# Nanobody mutations against an SCP domain-containing protein from Coemansia

Target, the Coemansia SCP domain-containing protein (possibly a single domain): MNKLAQDHSNHQSAIKTMTHDDTKPLGDRVTACGIRWGGIAENVAYNSKTVAQAIQAWTNSPGHYQNMIGDYEIVGFGETNLYWTQDFARYL

Starting nanobody binder, numbered sequentially along the chain: QVQLVESGGALVQPGGSLRLSCAASGFISSFGVVRWYRQAPGKEREWVAGMIVITGATSYEDSVKGRFTISRDDARNTVYLQMNSLKPEDTAVYYCNVLRQRSYWGQGTQVTVSS

Structure prediction before any mutation:
Amino acid sequence: MNKLAQDHSNHQSAIKTMTHDDTKPLGDRVTACGIRWGGIAENVAYNSKTVAQAIQAWTNSPGHYQNMIGDYEIVGFGETNLYWTQDFARYL
Amino acid sequence: QVQLVESGGALVQPGGSLRLSCAASGFISSFGVVRWYRQAPGKEREWVAGMIVITGATSYEDSVKGRFTISRDDARNTVYLQMNSLKPEDTAVYYCNVLRQRSYWGQGTQVTVSS
Repeated sequence: MNKLAQDHSNHQSAIKTMTHDDTKPLGDRVTACGIRWGGIAENVAYNSKTVAQAIQAWTNSPGHYQNMIGDYEIVGFGETNLYWTQDFARYL
Repeated sequence: QVQLVESGGALVQPGGSLRLSCAASGFISSFGVVRWYRQAPGKEREWVAGMIVITGATSYEDSVKGRFTISRDDARNTVYLQMNSLKPEDTAVYYCNVLRQRSYWGQGTQVTVSS
């Protein structure tokens, strides 16, 4: 999951855009990691200077907060040039 | 690798209080999320409470709001669930759970609320 999240942060940095979009939908990207998932979610942020600041920004956002507190079993985290990605999965 | 051991489960009368403990083998500050679940006989395991470790933000399942409080003691490397105003429907095995890169579970502690 960390490589997946880092690759998405690299993608956002390369296009200089905070987005959930990548070359494939998140579900396909998680499946490509060899994970059979029953649920997935993603948080993105831009311009937080530290991990703690990114987590706080997500905590203050109801939708992002629900992803972090939700019933997920694995998490990955990535950062490139202040483009942050947090990916969640629950096994099937 | 994280090991979790719950304790504090007991038989208690309706309206009583109980504090559950979850001792962790790693530093709590290294976890992303700490959660409590419960499973009553014949039912699916359900989420009860959670905390975002870095921010201290907490949330609760609606039926326990105002009665249950999740907390932690970093010095003792322990997570707590304070349960007040207990009801018979709170009877379950309570499980501590943490999410770091992956999810880790304790073995559970039995809470029984009966007159």

All structures, and all gains or losses in binding, were computed rather than measured.

## 1. Leu99Phe

The binder's CDR3 residue Leu99 packed against the target strand at Glu73, Ile74 and Val75. Leu99Phe was a predicted setback for binding and was dropped. No reliable pose emerged, possibly because the rigid ring did not fit leucine's space.

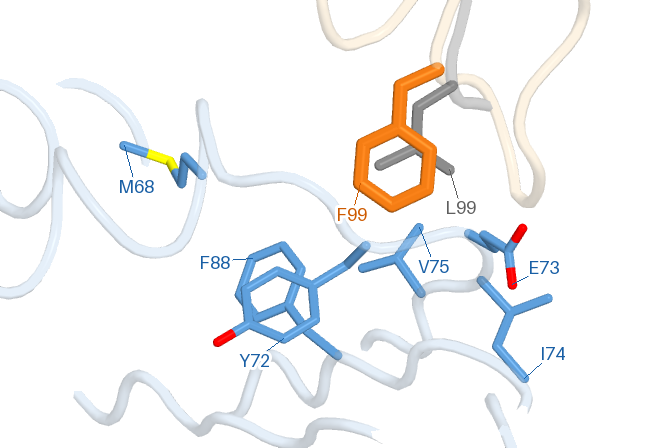
Leu99Phe near target Glu73, Ile74 and Val75, with the old side chain gray, the new one orange and target residues blue. Each close-up shows one of several predicted models, with close polar atoms joined by dashes; only those that persist from model to model count as bonds in the text.

## 2. Gly50Ser + Ile52Phe + Arg100Asn

In CDR2, Gly50 grazed target Ile69, and Ile52 rested on Tyr65, Met68 and Ile69; Arg100 in CDR3 brushed Val75. This design was expected to bind less avidly than the running best and was discarded. Its placement was uncertain. Phe52 may have crowded the target helix, although no mutation was isolated.

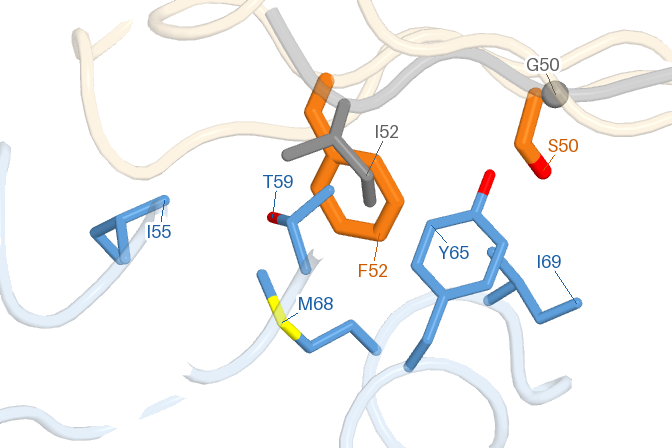
Ile52Phe and Gly50Ser near target Tyr65, Met68 and Ile69.

## 3. Arg102Ile

Arg102 in CDR3 made only marginal contact with target Glu73 and Ile74. The Arg102Ile variant gained predicted affinity and became the running best. Ile102 packed on Ile74, and the binder's framework Tyr37 gained packing against target Asp71. A compact hydrophobic side chain probably suited Ile74 better than a long, charged one.

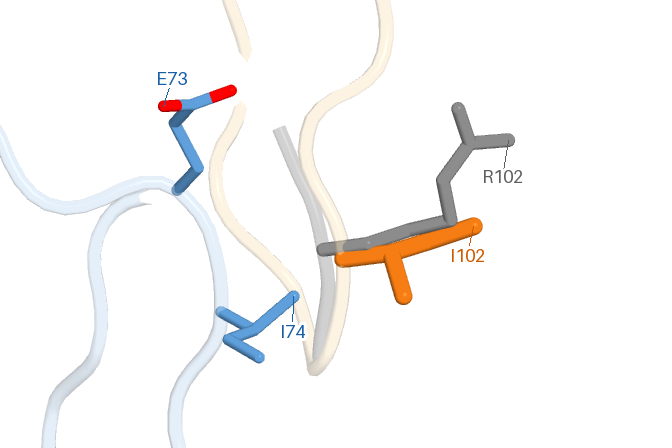
Arg102Ile beside target Glu73 and Ile74.

## 4. Gly32Leu + Ala57Pro + Leu99Arg

Gly32 in CDR1 had no consistent contact, Ala57 in CDR2 lay against target Tyr65, and Leu99 covered Glu73 to Val75. The computed effect was weaker binding, and the set was rejected. No dependable pose was found. Charge at position 99 or altered backbone preferences at 32 and 57 could each have contributed.

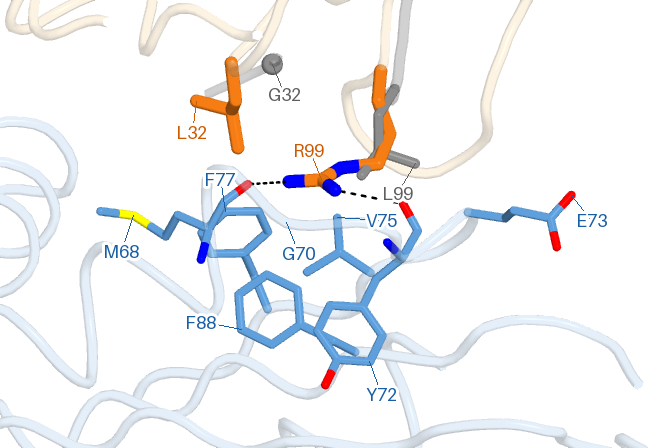
Leu99Arg and Gly32Leu near target Met68, Glu73, Val75 and Phe88.

## 5. Val33Ala

Val33 in CDR1 lightly touched target Met68 and Ile69. Val33Ala was judged a large predicted loss and was not kept. The complex could not be modelled with confidence. Such light contacts hardly explained the size of the loss; valine's bulk may also have supported the binder's loop.

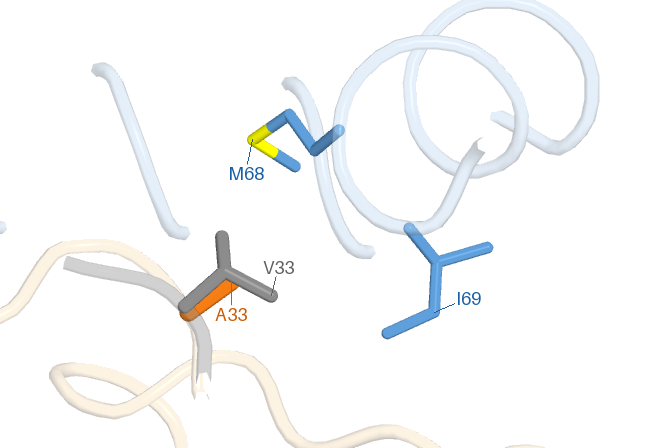
Val33Ala near target Met68 and Ile69.

## 6. Gly50Asn + Gln101Gly

Gly50 skimmed target Ile69, while Gln101 in CDR3 formed a backbone-to-backbone hydrogen bond with Val75. The binder with both mutations was expected to bind more avidly and replaced the running best. Asn50 packed on Ile69 and hydrogen-bonded to its backbone, and Gly101 preserved the Val75 bond. Binder Arg35 lost its bond to the target Gly70 backbone, and Tyr37 its packing on Asp71. The asparagine contacts offered a plausible explanation, but this design did not separate the mutations.

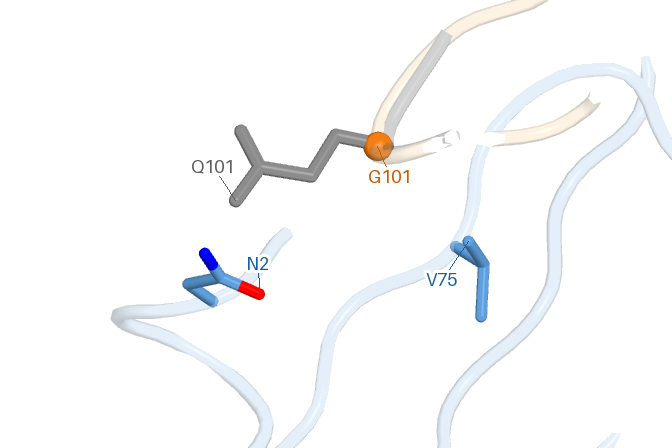
Gln101Gly with target Asn2 and Val75.

## 7. Ile54Leu

Ile54 in CDR2 sat against Ala52 and Ile55 on a target helix. The Ile54Leu variant roughly kept its predicted affinity, and the running best stood. Leucine reached the same residues, suggesting that this hydrophobic patch accepted either branching pattern.

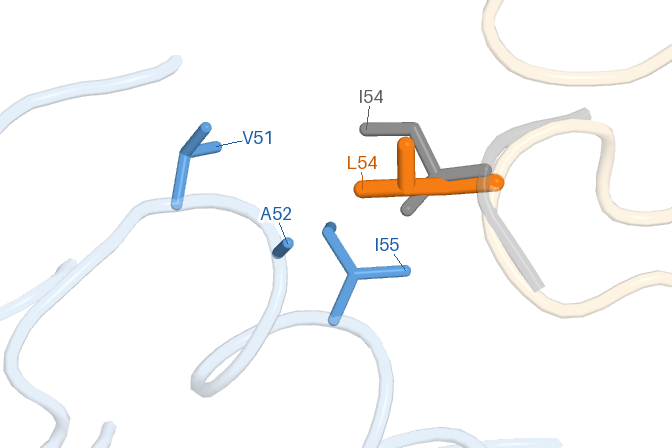
Ile54Leu near target Val51, Ala52 and Ile55.

## 8. Ile54Arg

Arginine next replaced the same Ile54, the partner of target Ala52 and Ile55. The predicted effect was much weaker binding, so isoleucine stayed. No credible pose resulted. A long, charged side chain probably suited this nonpolar patch poorly.

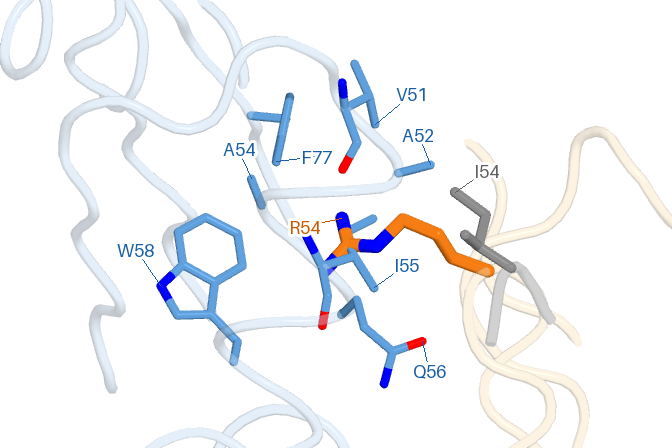
Ile54Arg laid onto the earlier design's pose, near target Ala52, Ile55 and Gln56.

## 9. Val33Ile + Thr58Val + Gly101Asp

Val33 grazed target Met68, while the backbones of Thr58 in CDR2 and Gly101 hydrogen-bonded to Tyr65 and Val75, respectively. The combination was a predicted winner and became the running best. Both bonds persisted, and Ile33 packed on Met68. Binder Leu99 also reached target Phe88, although Ile52 left Met68. Fuller hydrophobic packing may have helped, but individual contributions were unresolved here.

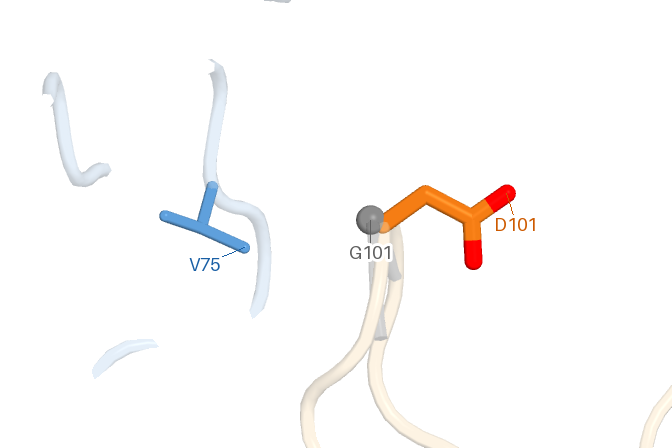
Gly101Asp beside target Val75.

## 10. Ser59Trp

Ser59 in CDR2 hydrogen-bonded to target Tyr65 and packed against it. The binder with Ser59Trp was expected to bind far less avidly than the running best and was set aside. Its pose was unreliable. Tryptophan removed the hydroxyl and was probably too bulky beside the tyrosine.

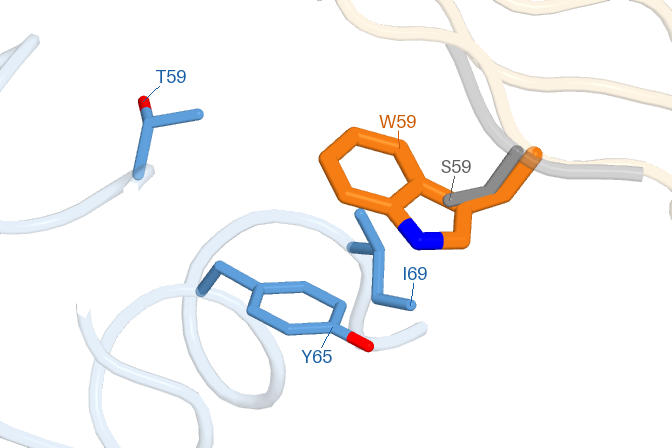
Ser59Trp near target Thr59, Tyr65 and Ile69.

## 11. Phe31Ile

Phe31 in CDR1 made no lasting contact with the target. The Phe31Ile variant gained predicted affinity and was carried forward. Ile31 packed against target Val51, Ile55 and Phe77, apparently fitting a hydrophobic patch that the larger ring had not engaged. Binder Ser103 added a hydrogen bond to the target Glu73 backbone, while Ser59 lost its packing on Tyr65.

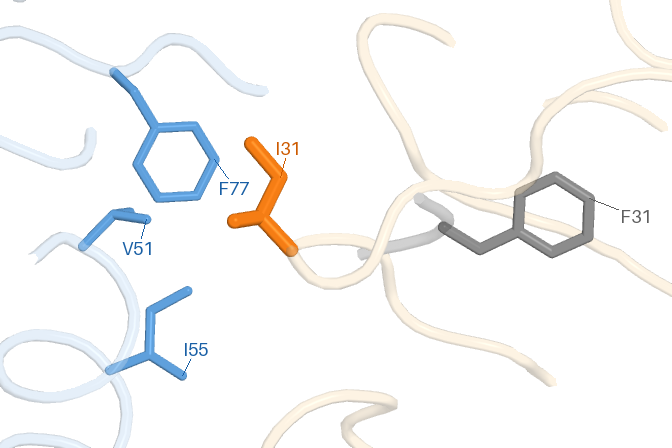
Phe31Ile with target Val51, Ile55 and Phe77, the old binder laid onto the new pose.

## 12. Asp101Leu

Asp101 was paired with target Val75 through a backbone hydrogen bond. The computed effect of Asp101Leu was weaker binding, and aspartate was retained. The bond survived, so the contacts did not explain the decline.

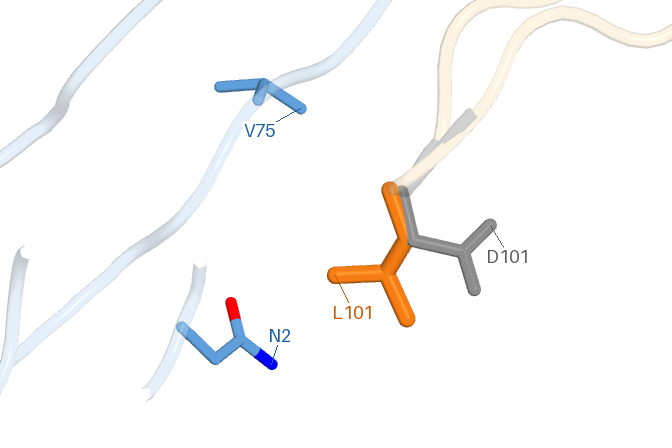
Asp101Leu with target Asn2 and Val75.

## 13. Ile33Val

Ile33 now lay against both Met68 and Phe88 of the target. The reversion Ile33Val was a predicted loser and was dropped. Valine only brushed Met68; binder Leu99 also lost Phe88, and Ser103 lost its added bond to Glu73. Together with the alanine result, this suggested that isoleucine filled the space best of the three.

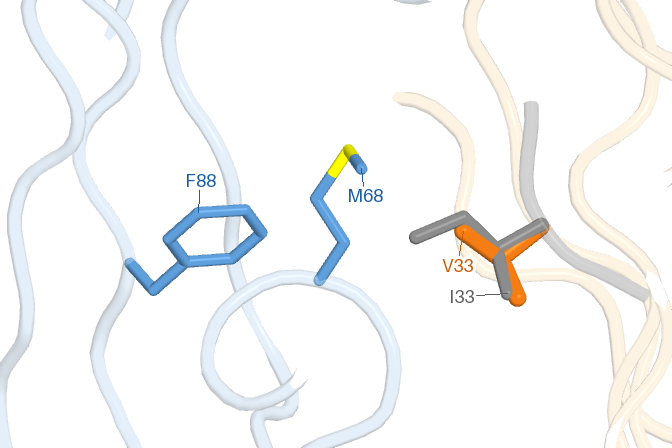
Ile33Val near target Met68 and Phe88.

## 14. Asn50Gly

Asn50 packed on target Ile69 and hydrogen-bonded to its backbone. The binder with Asn50Gly was expected to bind less avidly than the running best, which stood. Glycine made no steady contact, and new packing of binder Ser59 on Ile69 apparently failed to compensate. This isolated reversion supported a contribution from the asparagine itself.

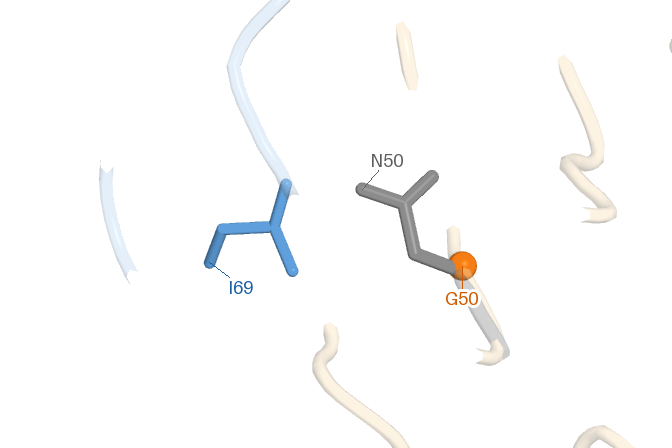
Asn50Gly beside target Ile69.

## 15. Ile33Val + Ile54Leu + Asp101Gly

Ile33 contacted target Met68 and Phe88, Ile54 contacted Ala52 and Ile55, and Asp101 bonded to the Val75 backbone. The variant lost predicted affinity and was rejected. Leu54 and Gly101 kept their contacts, but Val33 only grazed Met68, and binder Leu99 again lost Phe88. Ile33Val, unfavorable alone, was the likeliest cause, although Asp101Gly may have contributed.

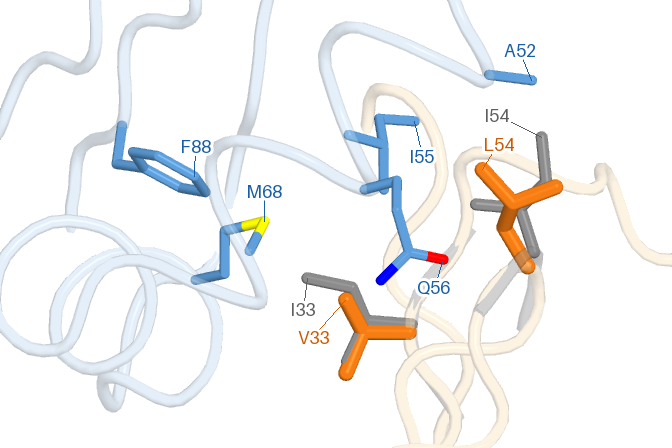
Ile54Leu and Ile33Val near target Ala52, Ile55, Met68 and Phe88.

## 16. Val58Ser

Val58 hydrogen-bonded through its backbone to target Tyr65. Predicted binding with Val58Ser became neither clearly stronger nor weaker, and valine was kept. Ser58 retained only slight contact with Tyr65, suggesting that neither the bond nor the valine side chain was critical.

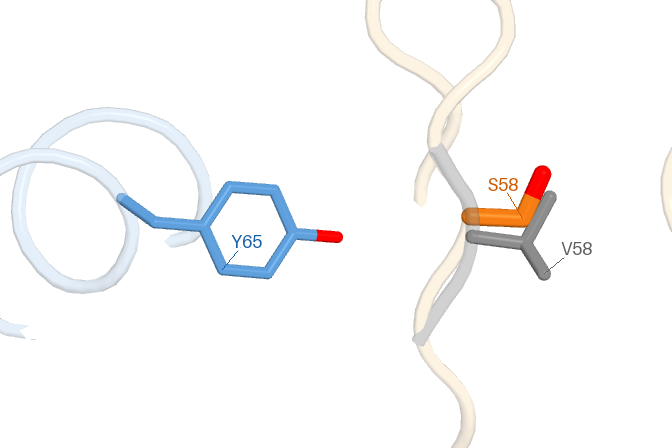
Val58Ser beside target Tyr65.

## 17. Ile31Leu + Leu99Ser + Ile102Met

Ile31 packed on target Val51, Ile55 and Phe77, Leu99 on Glu73 to Val75 and Phe88, and Ile102 on Ile74. The combination was judged a large predicted loss and was discarded. No trustworthy pose was obtained. Small, polar Ser99 plausibly gave up hydrophobic packing, but the other mutations could not be excluded.

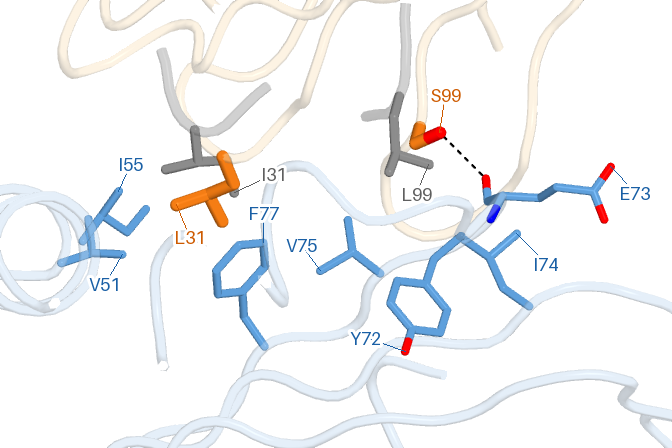
Leu99Ser and Ile31Leu near target Val51, Ile55, Ile74, Val75 and Phe77.

## Overall best and target preferences

Design 11 was the overall best: QVQLVESGGALVQPGGSLRLSCAASGFISSIGIVRWYRQAPGKEREWVANMIVITGAVSYEDSVKGRFTISRDDARNTVYLQMNSLKPEDTAVYYCNVLRDISYWGQGTQVTVSS

Relative to the start, it carried Phe31Ile + Val33Ile + Gly50Asn + Thr58Val + Gln101Asp + Arg102Ile. Its predicted binding was far better, and its modelled interface was moderately confident.

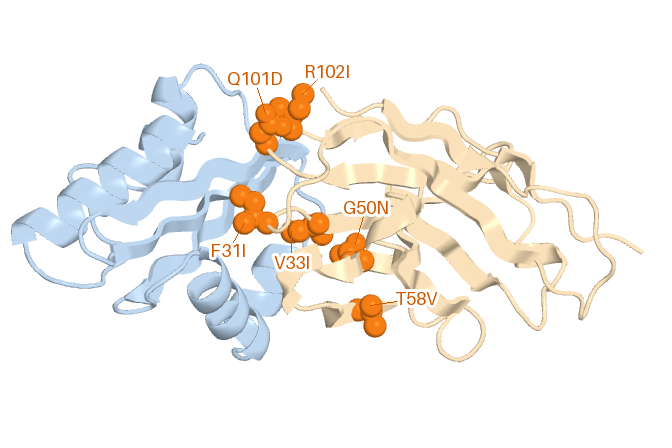
The final complex, with the target pale blue, the binder pale orange and side chains that differ from the start as orange spheres.

The predictions favored branched aliphatic side chains on the target's hydrophobic surfaces: binder Ile31 against Val51, Ile55 and Phe77; Ile33 against Met68 and Phe88; isoleucine or leucine at 54 against Ala52 and Ile55; Leu99 against the Glu73 to Val75 strand and Phe88; and Ile102 against Ile74.

Among polar residues, they favored binder Asn50 at the target Ile69 backbone and the small Ser59 at Tyr65. Binder positions 101 and 103 paired with the target strand through their backbones, with aspartate preferred to leucine at 101, while position 58 accepted valine or serine. Binder Arg35 and Tyr37 hydrogen-bonded to target Tyr72 and Asp71 throughout the modelled best designs, but were never varied.

The predictions disfavored large aromatics at binder positions 31, 59 and 99, arginine at 54 and 102, side chains smaller than isoleucine at 33, and glycine at 50.